# Design review: a nanobody against the tryptophan face of thioredoxin

Target, thioredoxin from Gammaproteobacteria (possibly one domain of a longer protein): MTHVTRSDIPVLVDFWAPWCGPCQTMAPAFVQAASMLEPRVRLAKVNTEDEQQLAAQFGIRSIPTLVLFKNGREVARQSGAMGASEIVRWALSRA

Starting nanobody: QVQLQESGGGLVQPGGSLRLSCAASGSSISIYVVGWYRQAPGKQREQVATIGSRGMTFYADSVKGRFTISRDNAKNTVYLQMNSLKPEDTAVYYCNASLYVHGRQVSTSWGQGTQVTVSS

Modelled complex:
Amino acid sequence: MTHVTRSDIPVLVDFWAPWCGPCQTMAPAFVQAASMLEPRVRLAKVNTEDEQQLAAQFGIRSIPTLVLFKNGREVARQSGAMGASEIVRWALSRA
Amino acid sequence: QVQLQESGGGLVQPGGSLRLSCAASGSSISIYVVGWYRQAPGKQREQVATIGSRGMTFYADSVKGRFTISRDNAKNTVYLQMNSLKPEDTAVYYCNASLYVHGRQVSTSWGQGTQVTVSS
């Protein structure tokens, strides 16, 4: 929350849970995307089982969901798993 | 340990609907992560839809917008509403209840399965 609202660079957030198979298979792709996007975009992960209030605040009702924030505002979201290059292209096209 | 009984399968025409039920006994379903899985002949079992103990959901891309998972803790039952059914949805559907502690699956139970056949 605070990092999203106070960041001068875009923040890409991955909402996930341990019981979500595609969330688990996307995790390495998200890490790879992080190495390709920094320092232009900050990446963060939110475990929705641990952060139920935060997920509810952003209206996350299904997972996996990626949300891109810019200047503290949501500018895009994408439900479903993506590969690393898809994540990078999607994030840069919207950043 | 929780025991699970699926019901609601059957033969249906393409475009039709079915509602699957997963009734739990022996323990309250409320603490479990409950999922529907399906297996067609010659294929690996796939995760179709899952609902967390607090209501977060997952849907496979192939069923998004057509299937809805829900839980009714008062009836100790989880449902899968299946709309706009396609021949590709033909499979045995299994209910699974799993308990997670610190992100680890520490117990799991399966139902016996219910056949869904979508055929013209």
């Amino acid at each position: 929350m605070t990092h999203v609202t106070r960041s001068d660079i875009p923040v890409l957030v991955d909402f996930w849970a341990p019981w979500c198979g595609p969330c688990q298979t996307m995790a390495p792709a998200f890490v790879q995307a992080a190495s390709m996007l920094e320092p232009r975009v900050r990446l963060a992960k939110v475990n929705t089982e641990d952060e139920q209030q935060l997920a509810a605040q952003f209206g996350i009702r299904s997972i996996p969901t990626l949300v891109l924030f810019k200047n503290g505002r949501e500018v895009a979201r994408q439900s479903g798993a993506m590969g690393a290059s898809e994540i990078v292209r999607w994030a840069l096209s919207r950043a | 340990q929780v025991q699970l009984q699926e019901s609601g399968g059957g033969l249906v025409q393409p475009g039709g609907s079915l509602r699957l039920s997963c009734a739990a006994s022996g323990s309250s379903i409320s603490i479990y992560v409950v999922g529907w899985y399906r297996q067609a002949p010659g294929k690996q079992r796939e995760q179709v839809a899952t609902i967390g103990s607090r209501g977060m959901t997952f849907y496979a891309d192939s069923v998004k917008g057509r299937f809805t998972i829900s839980r009714d803790n008062a009836k100790n039952t989880v449902y899968l509403q299946m709309n706009s059914l396609k021949p590709e949805d033909t499979a045995v559907y299994y209910c699974n209840a799993s308990l997670y502690v610190h992100g680890r699956q520490v117990s799991t139970s399966w139902g016996q399965g219910t056949q869904v056949t979508v055929s013209s």

Residues are numbered sequentially along each chain, so the nanobody numbers are not from an antibody scheme. Structures and binding effects here are all computed, not measured, and would need to be confirmed by experiment.

## The site

Thioredoxin is a small redox protein, and its reactive cysteines sit in the WCGPC motif, which here starts at W19. The nanobody covers this motif and the loops beside it. The surface is largely hydrophobic, with target residues P18, W19, C20, P22, I60, I63 and P64. A more polar edge is formed by T48, E49, D50, Q52, R61 and S62.

W19 is the hub. In the starting design, V33 (CDR1), T50 and M56 (CDR2) and Y100 (CDR3) all pack against it. M56 also reaches T48, I60, R61, S62 and I63, while F58 covers C20 and P22, and R54 lies on Q52. Two binder residues add hydrogen bonds. The side chain of Q47, in the framework, bonds to the backbone of W19 and G21. T57 pairs backbone to backbone with R61 and I63, and its side chain also bonds to the backbone of R61.

Each round mutates the best design so far, called the parent.

## Y100F

Y100 sits in CDR3 and packs on target W19. The mutation to phenylalanine keeps the ring and removes the hydroxyl. It is predicted to be neutral, so the parent stays as it was. F100 still packs on W19 and now also touches P18. The hydroxyl had no hydrogen bond to the target in the model, which may be why its loss costs little.

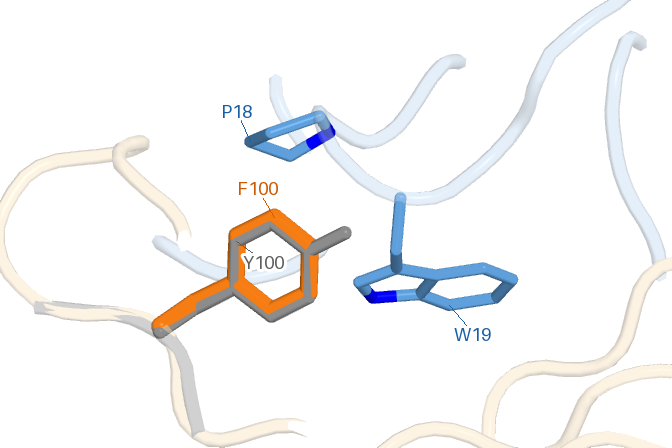
Y100F beside target residues P18 and W19, with the old side chain in gray, the new one in orange and the target in blue. Dashes in these pictures mark polar contacts in a single prediction; the discussion ignores those that don't recur across predictions.

## T50R + G103S

T50, in CDR2, packs on W19; G103, in CDR3, only just comes near P18. This round puts a long, charged arginine at the first position and a small polar serine at the second. By the model, the pair is about as likely to bind as the parent, which is kept. R50 packs on W19 and its side chain bonds to the W19 backbone, while S103 now packs on P18. However, Q47 loses its bonds to W19 and G21, and F58 loses C20. The new contacts probably just offset the lost ones.

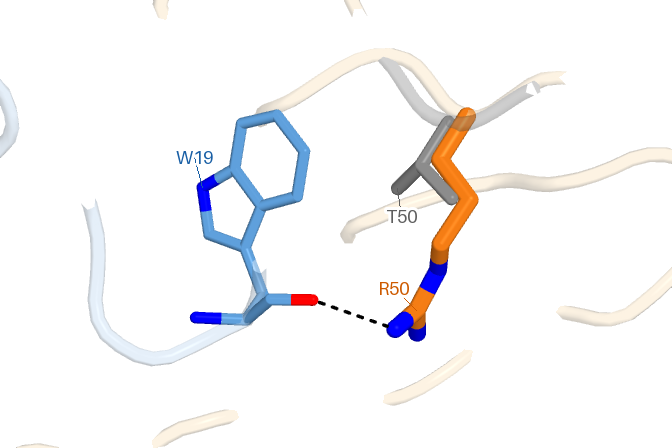
T50R beside target residue W19.

## Y100W

Position 100 is mutated again, this time from tyrosine to tryptophan, the largest aromatic side chain. The parent's Y100 packs on W19 alone. Predicted affinity is higher, and W100 joins the parent. The new side chain packs on both P18 and W19. F100 touched the same two residues without a predicted gain, so contact with P18 is not enough to explain the result; the larger aromatic surface of tryptophan is a more likely reason.

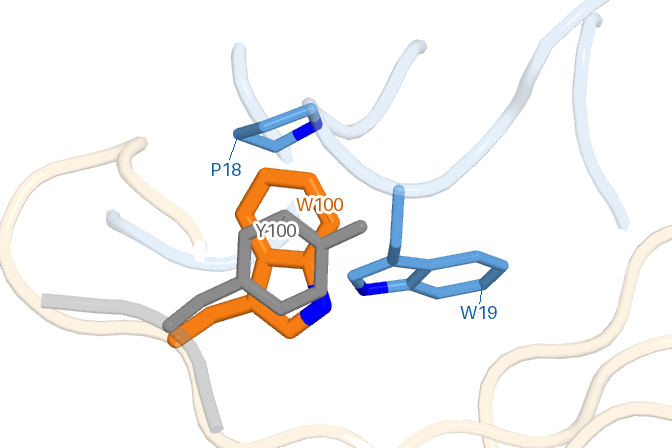
Y100W beside target residues P18 and W19.

## V33A + T50S

V33 in CDR1 and T50 in CDR2 both pack on W19. Each is trimmed here, valine to alanine and threonine to serine. The pair is predicted to boost binding, and both mutations are carried forward. A33 and S50 still pack on W19, so the contacts themselves don't explain the gain. Smaller side chains may let the surfaces around W19 fit together more easily, but the round cannot say which of the two matters.

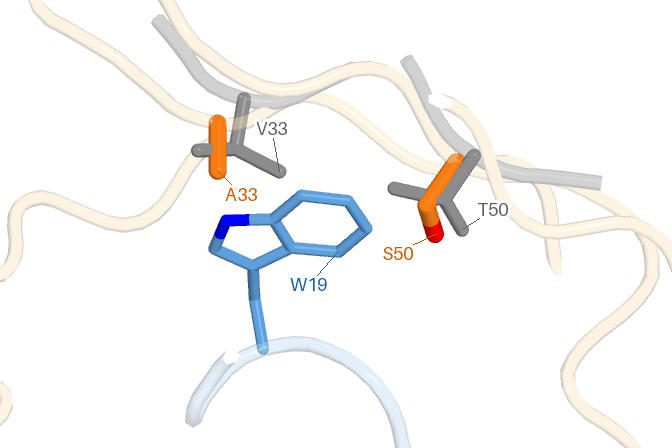
V33A and T50S beside target residue W19.

## S53R + R54Y

These neighbors lie in CDR2 over the polar edge of the site. S53 hardly reaches E49 and Q52, while R54 packs on Q52 and hydrogen-bonds to it. The mutations place an arginine at 53 and replace the one at 54 with tyrosine. The model rates the new pair as more likely to bind, and it becomes part of the parent. Y54 keeps the packing on Q52 but not the hydrogen bond, and R53 makes only marginal contact with E49. A positive charge near that acidic residue could help, though the two mutations were not separated.

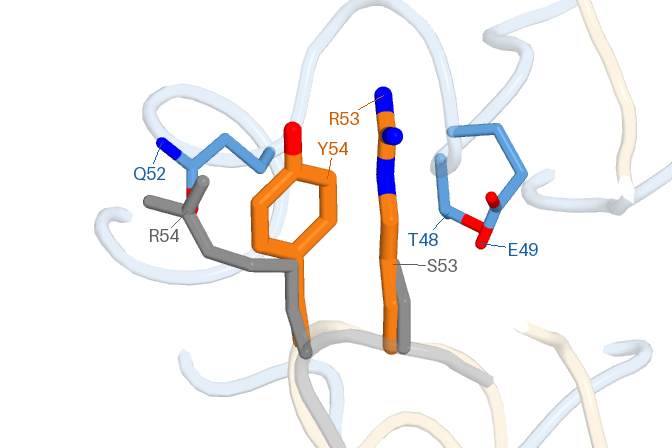
S53R and R54Y beside target residues T48, E49 and Q52.

## T57I + V101I

T57 makes two kinds of hydrogen bond: backbone to backbone with R61 and I63, and side chain to the backbone of R61. V101, in CDR3, has no steady contact with the target. Both become isoleucine. Predicted binding hardly moves, and the parent is retained. I57 keeps the backbone pairing but cannot make the side-chain bond, and I101 still touches nothing steadily. The surviving backbone pairing may be what holds this strand in place.

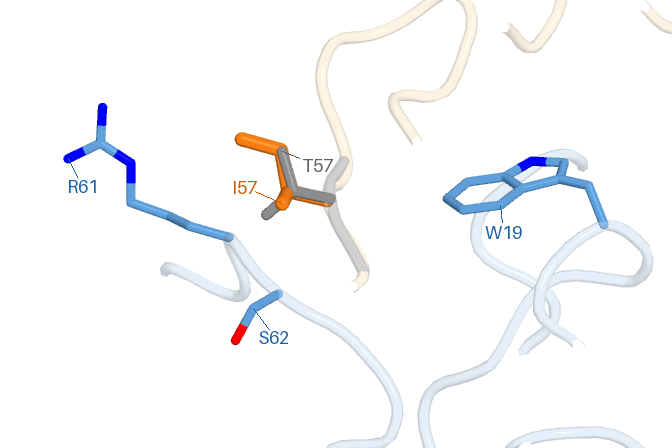
T57I beside target residues W19, R61 and S62.

## T57I

Here the isoleucine at 57 is tested alone, against the same threonine with its backbone pairing and its side-chain bond to R61. The mutation is predicted to be harmless but no improvement, so T57 remains. As before, the backbone bonds to R61 and I63 persist and the side-chain bond is gone. That bond appears to add little to predicted affinity.

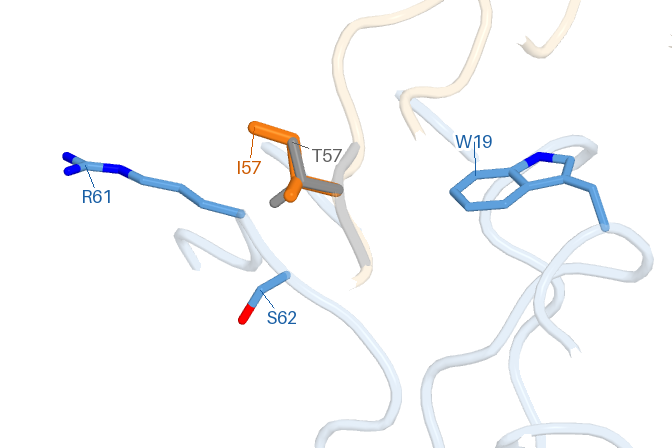
T57I beside target residues W19, R61 and S62.

## A33L + M56P

A33 packs on W19. M56 has the widest reach of any binder residue, touching W19, T48, I60, R61, S62 and I63. The mutations put a bulkier leucine at 33 and a rigid proline at 56. Together they are predicted to be strongly deleterious, and the parent is kept. The model no longer places the nanobody on the target with confidence, so there are no new contacts to interpret. Proline's restricted backbone is a plausible cause, but the added bulk at 33 could equally be to blame.

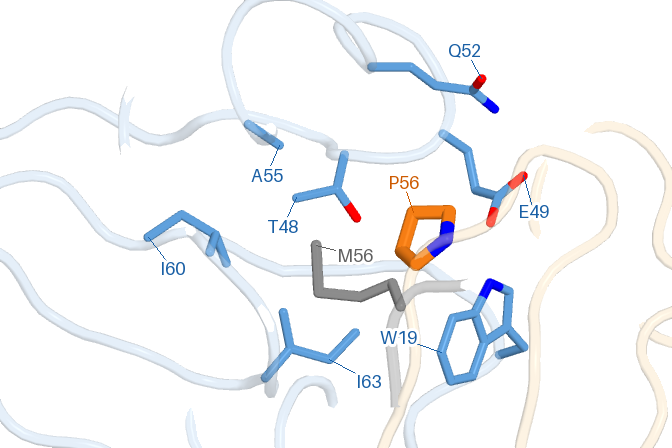
M56P beside target residues W19, T48, E49, Q52, A55, I60 and I63.

## Y54F

The parent's Y54 packs on Q52. Phenylalanine keeps the ring and drops the hydroxyl. Predicted affinity is essentially unchanged, and Y54 stays. F54 packs on Q52 just as before. Since the hydroxyl made no hydrogen bond to the target in the model, little was at stake in removing it.

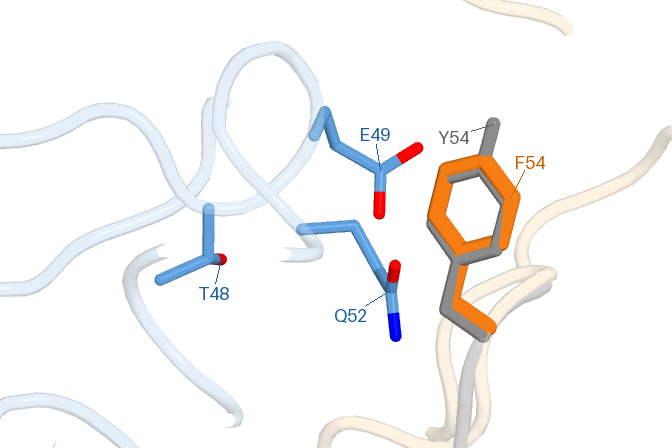
Y54F beside target residues T48, E49 and Q52.

## M56I

M56 spans W19, T48, I60, R61, S62 and I63. Isoleucine is also hydrophobic, but shorter and branched. The model sees no meaningful difference in binding, and methionine is retained. I56 keeps T48, I60, S62 and I63 and gives up W19 and R61. Other binder residues still cover W19, which may be why the loss is tolerated.

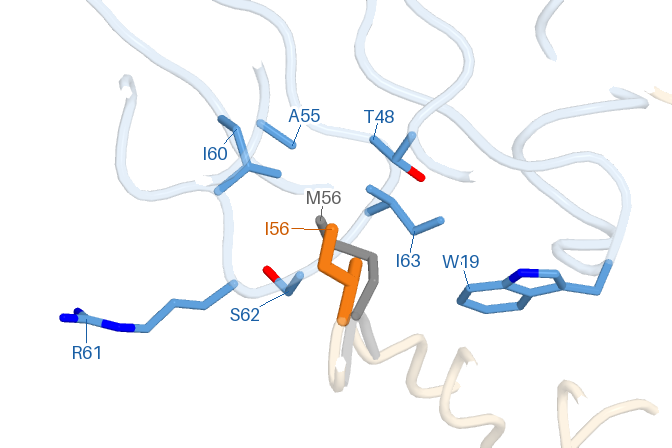
M56I beside target residues W19, T48, A55, I60, R61, S62 and I63.

## F58M + H102K

F58 packs on C20 and P22, and H102, in CDR3, hardly reaches D50. The first becomes a flexible methionine, the second a lysine. The pair is predicted to be neutral, leaving the parent unchanged. M58 holds both of the old contacts, and K102 gets no closer to D50 than the histidine did. Hydrophobic cover over C20 and P22 seems to be enough here, with or without a ring.

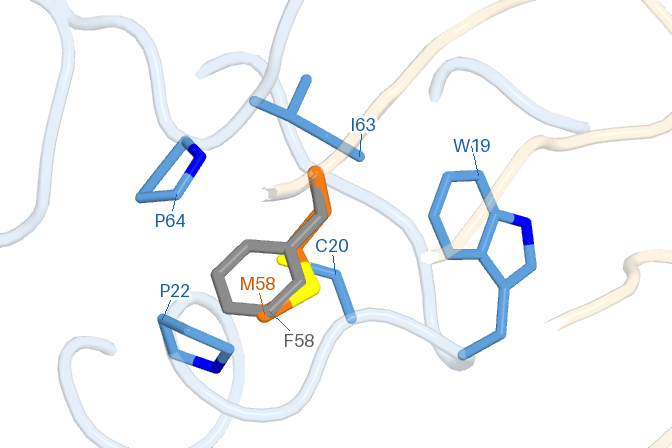
F58M beside target residues W19, C20, P22, I63 and P64.

## T57Y + F58L

This round changes two adjacent CDR2 residues: T57, with its bonds to R61 and I63, and F58, which packs on C20 and P22. They become tyrosine and leucine. Despite a busier interface, predicted binding is level with the parent, which stays. Y57 keeps the backbone pairing and packs on R61 and S62, while L58 adds W19 to its old contacts. Y54 also gains E49, and M56 trades S62 for A55. Why these additions bring no predicted gain is not clear from the contacts.

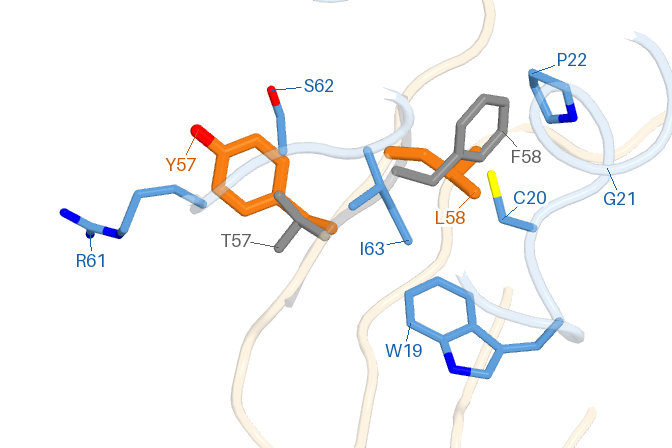
T57Y and F58L beside target residues W19, C20, G21, P22, R61, S62 and I63.

## Y54Q + G103Q

Y54 packs on Q52, and G103 lies close to P18 with almost no contact. Both become glutamine, which is polar and flexible. The change is predicted to be neutral, and the parent carries on. Q54 packs on Q52 and hydrogen-bonds to it, Q103 packs on target W16, and the unchanged H102 now packs on D50 and bonds to it. New polar bonds at an exposed edge may gain little, because they replace bonds to water.

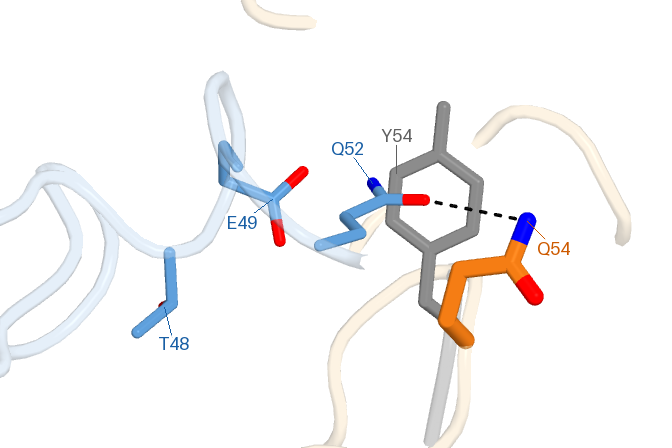
Y54Q beside target residues T48, E49 and Q52.

## T57D + G103H

T57 is mutated to a negatively charged aspartate, in place of a side chain that bonds to the R61 backbone. G103, barely in touch with P18, becomes histidine. Predicted affinity again matches the parent's, so neither mutation is adopted. D57 keeps the backbone pairing and packs on S62; H103 packs on W16, and H102 picks up packing and a hydrogen bond with D50. The aspartate's charge forms no listed contact with R61, which may be why it brings no visible benefit.

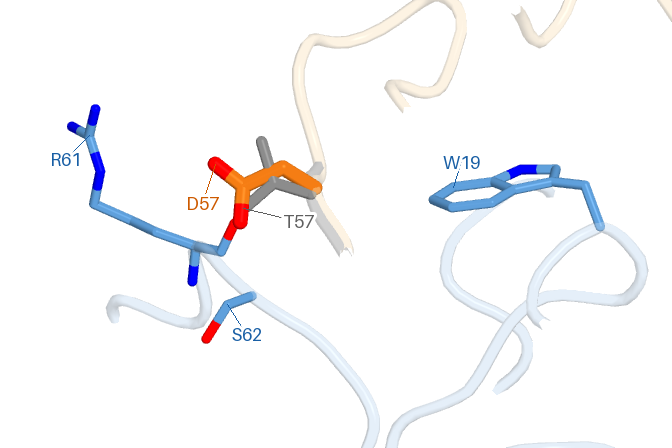
T57D beside target residues W19, R61 and S62.

## M56T + F58M

Two hydrophobic CDR2 residues change together: M56, with its six target contacts, becomes a small threonine, and F58, on C20 and P22, becomes methionine. The model finds the pair harmless, and the parent is kept. T56 retains only S62 and I63, whereas M58 still covers C20 and P22. The contacts at 56 may therefore be partly redundant, at least alongside M58.

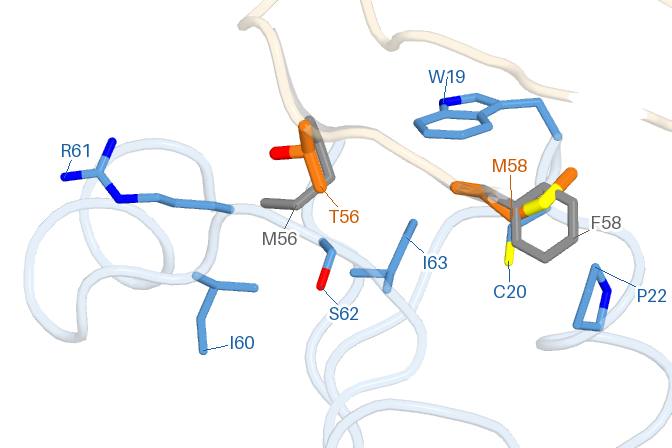
M56T and F58M beside target residues W19, C20, P22, I60, R61, S62 and I63.

## M56I + S98M

M56I returns, now with S98M in CDR3. M56 makes the broad contacts already described, and S98 only grazes W19. Together the mutations are predicted to diminish binding, and the parent stands. I56 again loses W19 and R61, while M98 packs on W19. Because M56I alone was predicted to be neutral, suspicion falls on S98M or on the combination. A long side chain may crowd the area around W19.

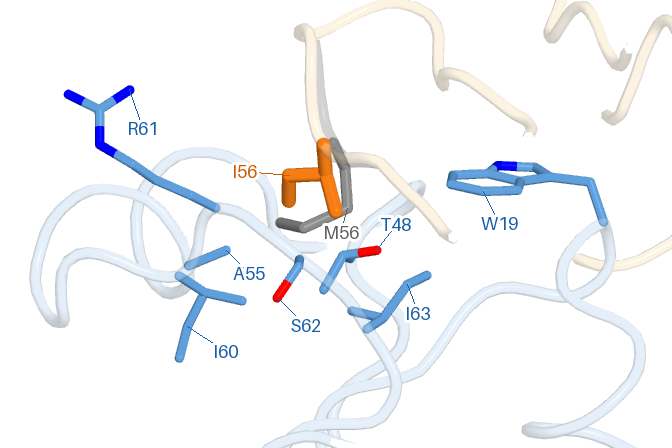
M56I beside target residues W19, T48, A55, I60, R61, S62 and I63.

## S50P + F58Y

S50 packs on W19, and F58 on C20 and P22. Proline replaces the serine, and tyrosine adds a hydroxyl to the ring at 58. The pair is predicted to be severely harmful, and the parent is left alone. P50 still packs on W19, but Y58 keeps only P22 and loses C20. That one lost contact seems too small to account for the drop. Proline's constraint on the CDR2 backbone may contribute, though the round does not separate the two.

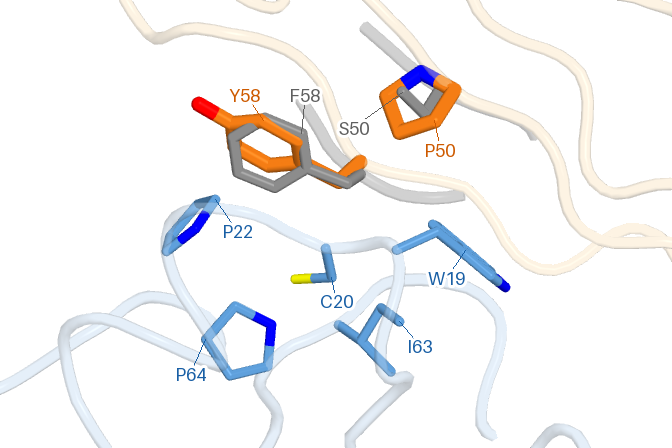
S50P and F58Y beside target residues W19, C20, P22, I63 and P64.

## M56I + T57I

Two mutations already seen separately are now combined. M56 provides the wide hydrophobic contact, and T57 the backbone pairing plus the side-chain bond to R61. Predicted binding is again about equal to the parent's, which remains in place. I56 keeps T48, I60, S62 and I63, I57 keeps the backbone pairing, and Y54 gains E49. The result fits the two single mutations, each predicted to be neutral.

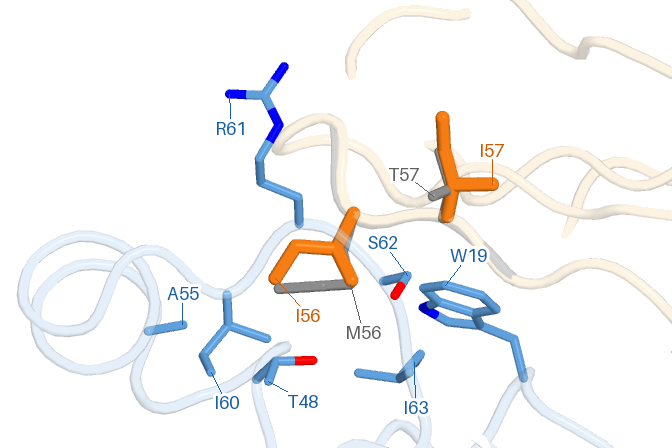
M56I and T57I beside target residues W19, T48, A55, I60, R61, S62 and I63.

## The final design

The best design overall is the parent that emerged from S53R + R54Y. It carries V33A, T50S, S53R, R54Y and Y100W, and its predicted affinity is far higher than that of the starting nanobody.

Final nanobody: QVQLQESGGGLVQPGGSLRLSCAASGSSISIYAVGWYRQAPGKQREQVASIGRYGMTFYADSVKGRFTISRDNAKNTVYLQMNSLKPEDTAVYYCNASLWVHGRQVSTSWGQGTQVTVSS

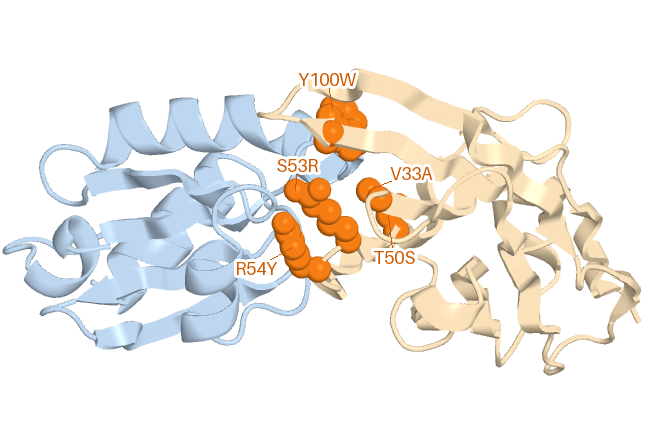
The whole final complex, with the target in pale blue, the nanobody in pale orange and the side chains that differ from the start as orange spheres.

## What this target wants from a binder

The predictions favor a close hydrophobic fit around target W19. At binder position 100 they favor tryptophan, while tyrosine and phenylalanine rank alike below it. At 33 and 50 they favor small residues, alanine and serine, though these were tested only as a pair. Leucine at 33 and proline at 50 each appeared in a pair predicted to do badly, so both are best avoided until tested alone. The same caution applies to methionine at 98.

Position 58 needs a hydrophobic side chain over C20 and P22. Phenylalanine, methionine and leucine all appear acceptable, the last two judged only in pairs; tyrosine is doubtful. Position 56 also suits a hydrophobic residue, with isoleucine a fair substitute for methionine. Threonine was tolerated alongside F58M, but proline is a risk.

At 57, the constant feature is the backbone pairing with R61 and I63. The side chain looks flexible, since isoleucine, tyrosine and aspartate all kept that pairing without a clear predicted change. Q47 bonds to the backbone of W19 and G21 and was never mutated, so keeping it is prudent rather than proven.

Along the polar edge, arginine at 53 with tyrosine at 54 is favored as a pair. Phenylalanine also serves at 54, and glutamine did no harm there when paired with G103Q. Extra contacts from 102 and 103 to D50, W16 or P18 brought no predicted gain. More contacts, in short, did not reliably mean stronger predicted binding; the larger predicted losses came in pairs that included a proline in CDR2.